Interviewer: A phenylalanine follows two prolines in a loop of our target, the VWFC domain of the Drosophila melanogaster dorsal-ventral patterning protein Sog.

The target sequence is: TECQFGKVLRELGSTWYADLGPPFGVMYCIKCECVAIPKKRRIVARVQCRNIKNECPPAKCDDPISLPGKCCKTCP

The starting nanobody is: ELQLVESGGGLVQAGGSLTVSCAASGFTFSAYIMGWSRQAPGKERELVAGIALGDDTNYADTVKGRFTISRDNAKNTLYLQMNSLKPEDTAMYYCARIDLPRLRGYGDWDYWGQGTQVTVSG

This is the structural model for those sequences.
């Protein structure tokens, strides 16, 4: 059982960052997961996505920066 | 029932400014990624601005620095402020919604409105 996300099949339990293509590209603050959902007499696979920006740890510096491929800002 | 209704289009001189709006109903507005696309005659529809969950914004390079997308979740309304307009910005502008679990390919947004025409004269 697999989820479809865009043109890609994803295995149950896998996670990835949403890739919307241009102009958005990969949205590193949007984390998606392929989850199993019980539906009556069977299990269906569904994609669930959430914004993880509010899960970022506080930066330990005065001028944190954004790095490619990272949702959370980091200290140099 | 789900509706997206664009308004605010019109004729504007090059260098001018215009704001278009999209009234949304029939769904929980704040739970979706929203965007603006445009289609000029003889061209494919292109996504020019998007606003993600948590209000992160992205823009196509052709409009970056000139256009600003915003949303008012209390009024279920999406906005596009367009400044420094050029004749090549002439297009029908469409409001769109993405439901990420239902995404089937790049640019396959879940729903589109009927559009509002923006015409920029030189």
């Amino acid at each position: 059982t697999e989820c479809q996300f865009g043109k890609v099949l994803r295995e149950l339990g896998s996670t990835w960052y949403a890739d919307l293509g241009p102009p958005f590209g990969v949205m590193y603050c949007i984390k998606c997961e392929c989850v199993a959902i019980p539906k009556k007499r069977r299990i269906v696979a569904r994609v669930q996505c959430r914004n993880i920006k509010n899960e970022c740890p506080p930066a330990k510096c005065d001028d944190p920066i954004s790095l490619p491929g990272k949702c959370c800002k980091t200290c140099p | 029932e789900l509706q997206l209704v664009e308004s605010g289009g019109g004729l504007v001189q090059a260098g001018g400014s215009l704001t278009v709006s999209c009234a949304a109903s029939g769904f929980t507005f704040s739970a979706y990624i929203m965007g603006w696309s445009r289609q000029a005659p003889g061209k494919e529809r292109e996504l020019v601005a998007g606003i993600a969950l948590g209000d992160d914004t992205n823009y196509a390079d052709t409009v970056k620095g000139r256009f600003t997308i915003s949303r008012d979740n209390a009024k279920n309304t999406l906005y596009l402020q367009m400044n420094s307009l050029k004749p090549e910005d002439t297009a029908m502008y469409y409001c769109a919604r993405i439901d990420l679990p239902r995404l089937r390919g790049y640019g396959d947004w879940d729903y589109w409105g009927q559009g509002t025409q923006v015409t920029v004269s030189g």

What meets that ring?

Designer: That is the target's Phe24, met by the binder's Leu47 in the framework, Asn58 in CDR2 and Trp109 in CDR3. All structures and binding outcomes here are computed, not measured. Numbering is sequential along each chain, not by an antibody scheme, and mutations are always in the binder.

Interviewer: In CDR3, Leu103 touches the target's Phe5 and Gly6, while Tyr106 hydrogen-bonds to target Asp19 and lies against Leu20 and Gly21. Does leucine 103 to phenylalanine, with tyrosine 106 to proline, make a better binder?

Designer: Yes, it is predicted to, and both carry forward. The new ring reaches target Leu20 and keeps a backbone hydrogen bond to Gly6, while proline gives up the Asp19 bond. Proline may help by stiffening CDR3, but this step cannot separate the mutations.

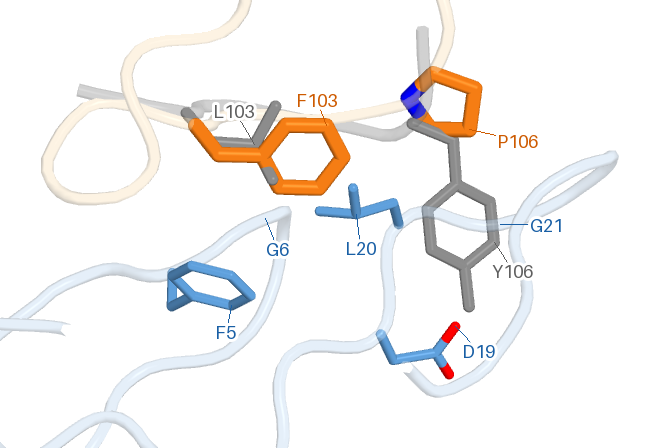
Leucine 103 to phenylalanine and tyrosine 106 to proline, old side chains gray and new orange, with target Phe5, Asp19 and Leu20 in blue. Dashes in these pictures mark polar contacts in a single prediction; the text counts only contacts that most of the models share.

Interviewer: In CDR2, Ala52 grazes target Met27, and Asn58 touches target Pro23 and Phe24. CDR3's Pro101 rests on target Val47. Would you keep alanine 52 to leucine, asparagine 58 to isoleucine and proline 101 to arginine?

Designer: Keep them; predicted binding improves. The binder shifts, with its Ile58 against target Phe24 and Met27 and the other new side chains making only light contact. The benefit may come from the overall repositioning.

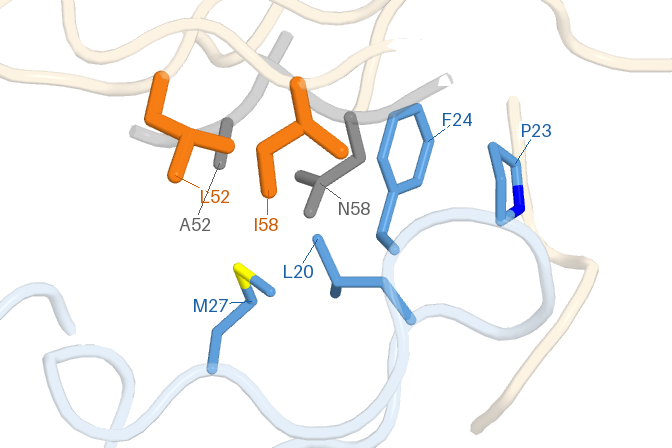
Asparagine 58 to isoleucine and alanine 52 to leucine, near target Phe24 and Met27.

Interviewer: The binder's Phe103 now touches target Phe5, Ala18 and Leu20. Tell me what reverting phenylalanine 103 to leucine and isoleucine 58 to asparagine does to affinity.

Designer: It leaves predicted affinity about unchanged, so the best design so far stands. Leucine still covers target Phe5 and Leu20, and asparagine returns to Pro23 and Phe24. Both sites apparently accept either residue here.

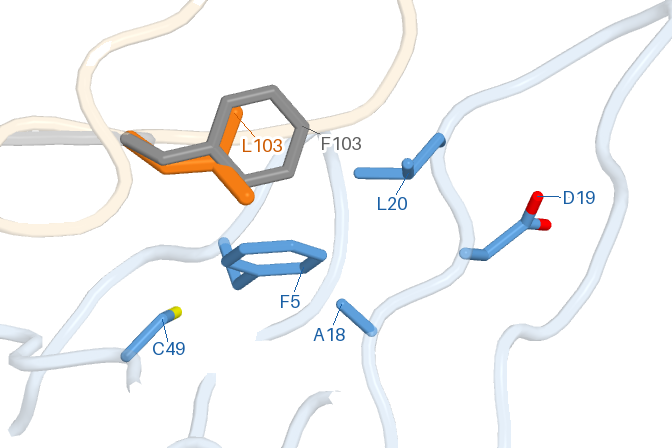
Phenylalanine 103 to leucine, near target Phe5, Leu20 and Cys49.

Interviewer: CDR2's Asp55 has no lasting contact, and CDR3's Ile98 only brushes target Leu20. Do aspartate 55 to glycine and isoleucine 98 to glycine improve the binder?

Designer: Yes, in the prediction, and both stay. Neither glycine holds the target, but the binder's Ile33 gains target Leu20, and its Leu52 gains target Ile30, while other contacts lapse. Perhaps the loops settle more easily; the contacts give no clear explanation.

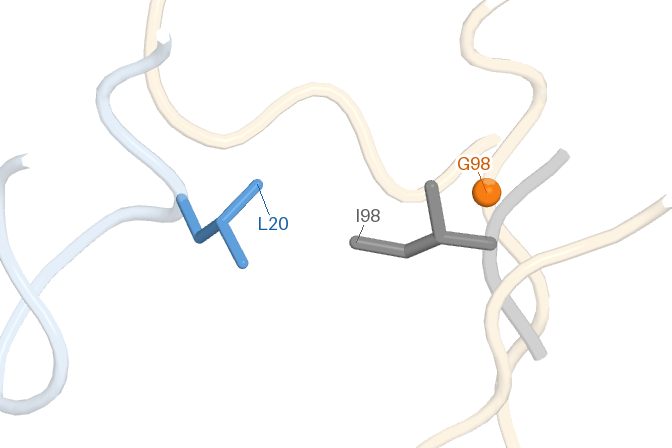
Isoleucine 98 to glycine, beside target Leu20.

Interviewer: The binder's Phe103 now sits against target Phe5, Leu20 and Cys49, with a backbone bond to Val47. Its Gly105 skims target Phe5 and Gly6. Would you keep phenylalanine 103 to tyrosine with glycine 105 to threonine?

Designer: Drop them; predicted binding suffers badly. Tyrosine lies on target Phe5, Gly6 and Lys7, and the binder's Leu100 loses its backbone bond to target Cys49. The hydroxyl may suit the nonpolar patch poorly, or threonine may distort the turn.

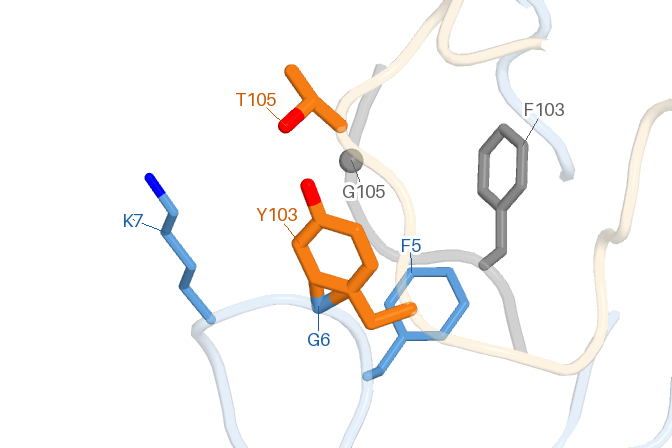
Phenylalanine 103 to tyrosine and glycine 105 to threonine near target Phe5, Gly6 and Lys7, with the old binder overlaid on the new pose.

Interviewer: CDR3's Arg102 rests against target Arg46, positive beside positive. The binder's Trp109 touches target Phe24 and hydrogen-bonds to Leu20's backbone. What do arginine 102 to glutamine and tryptophan 109 to serine do to affinity?

Designer: They lower predicted affinity sharply and are discarded. No reliable bound arrangement emerges. My inference is that losing the large indole ring outweighs any relief from charge repulsion.

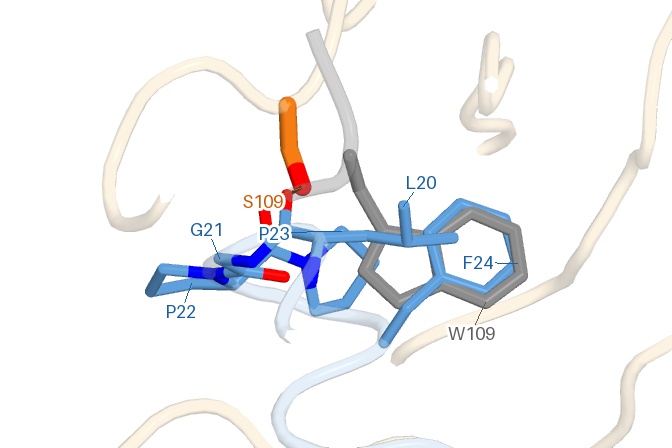
Tryptophan 109 to serine near target Leu20 and Phe24, with the old binder overlaid on the new pose.

Interviewer: The binder's Arg101 only grazes target Arg46, Val47 and Gln48. Does arginine 101 to asparagine make a better binder alongside phenylalanine 103 to isoleucine and tryptophan 109 to isoleucine, replacing the rings on target Phe5 and Phe24?

Designer: No, a far worse one by prediction, so none stays. Its placement is too uncertain to read contacts from. Isoleucine is hydrophobic, but lacks tryptophan's flat face and side-chain hydrogen-bond donor, which may be part of the cost.

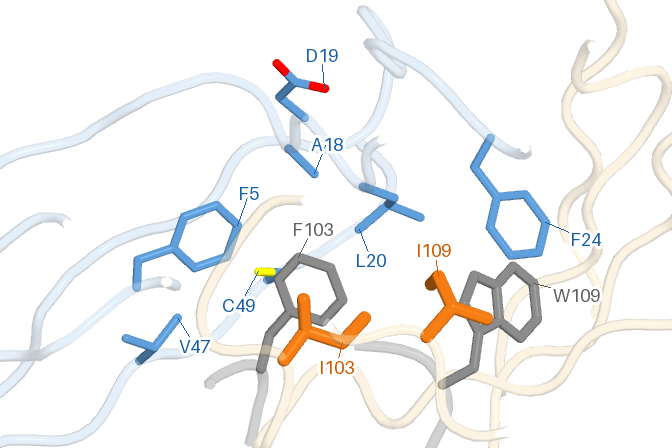
Phenylalanine 103 to isoleucine and tryptophan 109 to isoleucine, near target Phe5, Leu20 and Phe24.

Interviewer: In CDR2, Leu53 bonds through its backbone to target Asn51, and Ile58 covers target Phe24 and Met27. Keep or drop leucine 53 to threonine with isoleucine 58 to histidine?

Designer: Drop them, though modelled binding suffers only slightly. Threonine also bonds to target Asn51, and histidine retains isoleucine's partners while adding Pro23. The small cost might reflect the binder's Ile33 leaving target Leu20 and its Leu47 leaving target Phe24.

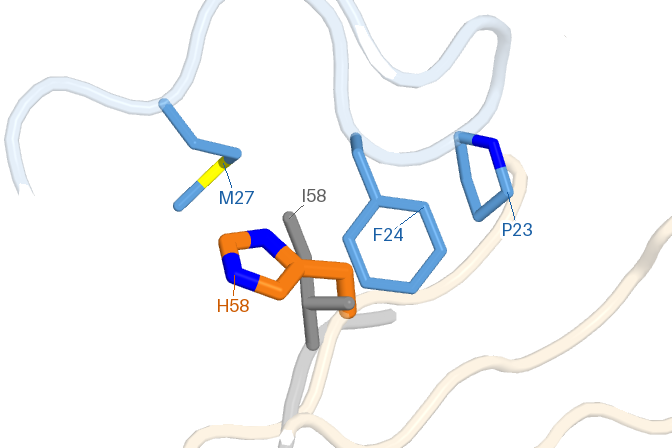
Isoleucine 58 to histidine, near target Pro23, Phe24 and Met27.

Interviewer: CDR2's Gly54 makes no stable contact. Tell me what glycine 54 to aspartate does to affinity.

Designer: It raises predicted affinity and joins the best design so far. Aspartate hydrogen-bonds to target Asn51 and forms a salt bridge with Lys53, already paired with the binder's Asp56. This lone mutation earns the credit, probably by placing negative charge beside that lysine.

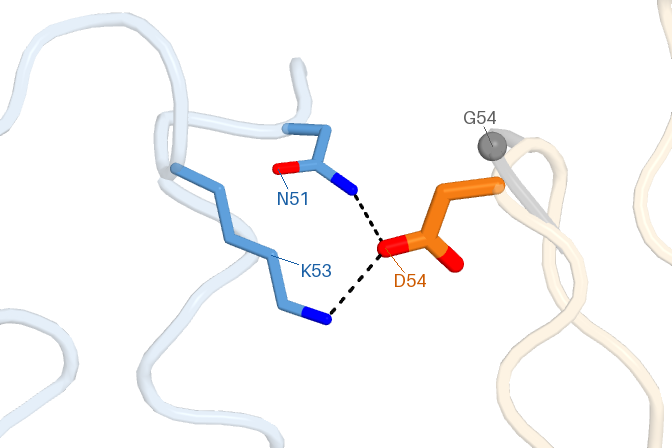
Glycine 54 to aspartate, near target Asn51 and Lys53.

Interviewer: In CDR3, Leu100 nestles against target Ile30 and Cys49, and Arg104 shares a backbone bond with target Gly6. Would you keep leucine 100 to methionine with arginine 104 to phenylalanine?

Designer: Drop them; computed binding suffers greatly. Methionine retains only target Ile30, phenylalanine lands on Asp19 and Leu20, and the binder shifts, breaking its Asp54 salt bridge. The new ring may pull CDR3 out of register, or methionine may anchor it less well.

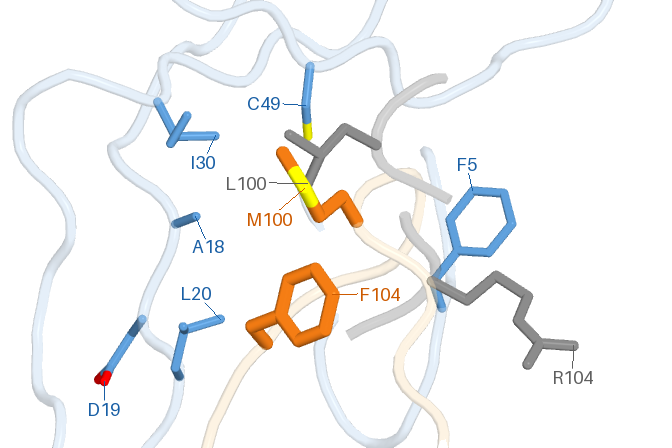
Leucine 100 to methionine and arginine 104 to phenylalanine, near target Asp19, Leu20, Ile30 and Cys49.

Interviewer: CDR3's Gly107 bonds backbone to backbone with target Asp19. What happens to affinity with glycine 107 to asparagine, plus isoleucine 58 to asparagine and phenylalanine 103 to leucine, at target Phe24 and Phe5 respectively?

Designer: It is predicted to fall steeply, so none is kept. The reverted residues still reach those rings, but the binder's Asn107 bonds to target Leu20's backbone instead. Both reversions are tolerated in an earlier background, so I suspect the lost glycine.

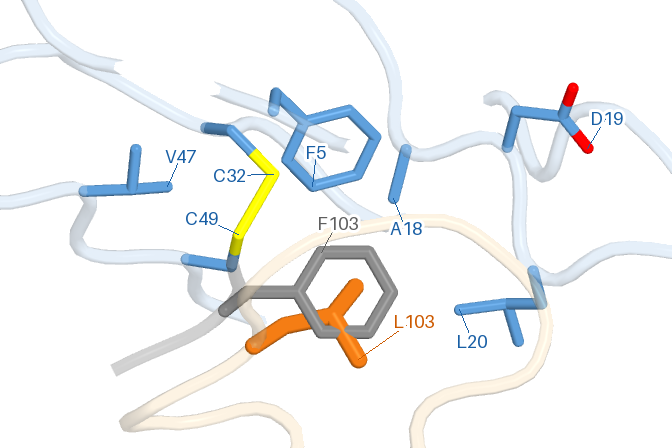
Phenylalanine 103 to leucine, near target Phe5, Leu20, Val47 and Cys49.

Interviewer: Take the binder's contacts with target Met27, Asp19 and Phe24 again. Do isoleucine 58 to phenylalanine, glycine 107 to leucine and tryptophan 109 to phenylalanine make a better binder?

Designer: No, a much worse one is predicted, and it is set aside. Without a dependable structure, I can only suggest that leucine crowds the turn or that tryptophan's hydrogen bond is missed. The added CDR2 bulk could also contribute.

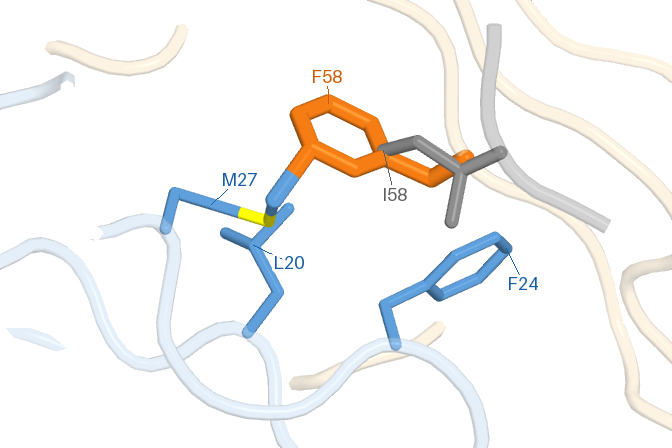
Isoleucine 58 to phenylalanine, near target Leu20, Phe24 and Met27.

Interviewer: The binder's Pro106 now rests on target Phe5 and Asp19, while its Arg101 still skims the strand around target Val47. Would you keep arginine 101 to proline with proline 106 to tyrosine?

Designer: Drop them; predicted binding suffers severely, and no convincing complex forms. Both are starting residues, which suggests that CDR3 now adopts a shape that no longer accommodates one or both.

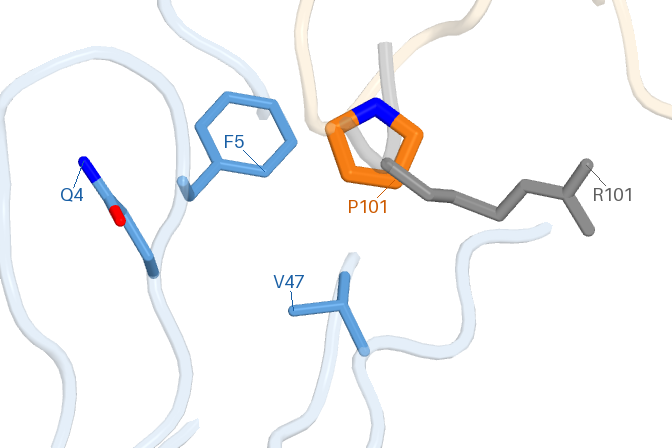
Arginine 101 to proline near target Gln4, Phe5 and Val47, with the old binder overlaid on the new pose.

Interviewer: Tell me what proline 106 to phenylalanine, at target Phe5 and Asp19, does to affinity with isoleucine 58 to asparagine, at target Phe24 and Met27.

Designer: It lowers expected affinity greatly, so neither stays. The new contacts are unresolved. Since that asparagine is tolerated earlier, the likelier cause is again exchanging a compact, rigid proline for an aromatic residue.

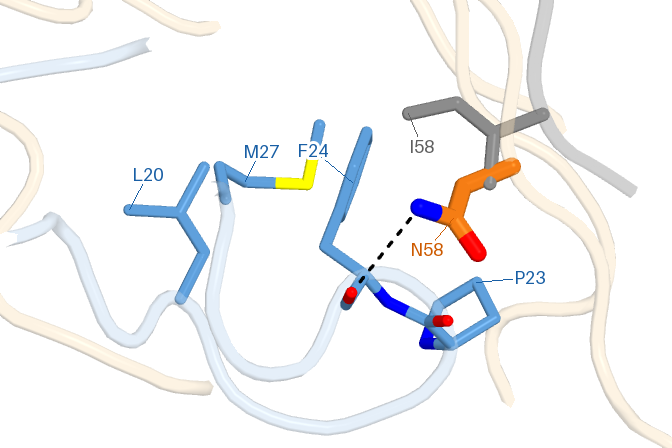
Isoleucine 58 to asparagine, near target Pro23, Phe24 and Met27.

Interviewer: The binder's Leu100 touches target Ile30 and Cys49, bonding to the latter's backbone. Does leucine 100 to tryptophan make a better binder?

Designer: No, a far worse one in the prediction, so leucine stays. This mutation alone leaves the binder without a credible placement. Tryptophan is probably too bulky to let the backbones meet.

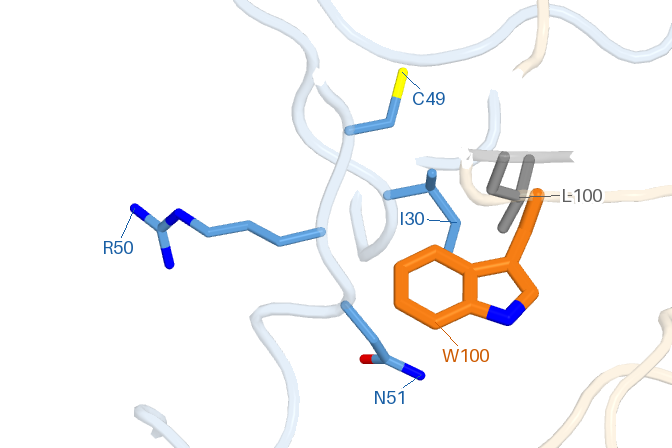
Leucine 100 to tryptophan, near target Ile30 and Cys49.

Interviewer: Which design comes out best overall?

Designer: The one completed by glycine 54 to aspartate, which also carries Leu52, Gly55, Ile58, Gly98, Arg101, Phe103 and Pro106. It is predicted to bind far better than the start, with moderate confidence in its interface.

Its sequence is: ELQLVESGGGLVQAGGSLTVSCAASGFTFSAYIMGWSRQAPGKERELVAGILLDGDTIYADTVKGRFTISRDNAKNTLYLQMNSLKPEDTAMYYCARGDLRRFRGPGDWDYWGQGTQVTVSG

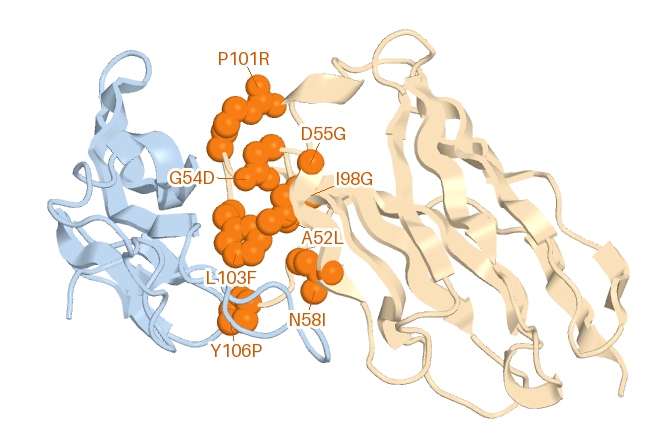
The final complex, target pale blue and binder pale orange, with side chains that differ from the start as orange spheres.

Interviewer: What does this target want from a binder?

Designer: The predictions favor fitted hydrophobic contacts supported by backbone hydrogen bonds. In CDR3, that means Leu100 against target Ile30 and Cys49, phenylalanine or possibly leucine at 103 against target Phe5 and Leu20, and the binder's Trp109 against target Phe24. They also favor a compact Pro106 and Gly107 turn in the binder, beside target Asp19.

In CDR2, they favor acidic residues at 54 and 56 facing target Lys53, while position 58 is more forgiving. They argue against tryptophan at 100 and, on the less direct evidence of combined mutations, against replacing the binder's Trp109 or enlarging its residues 105 to 107.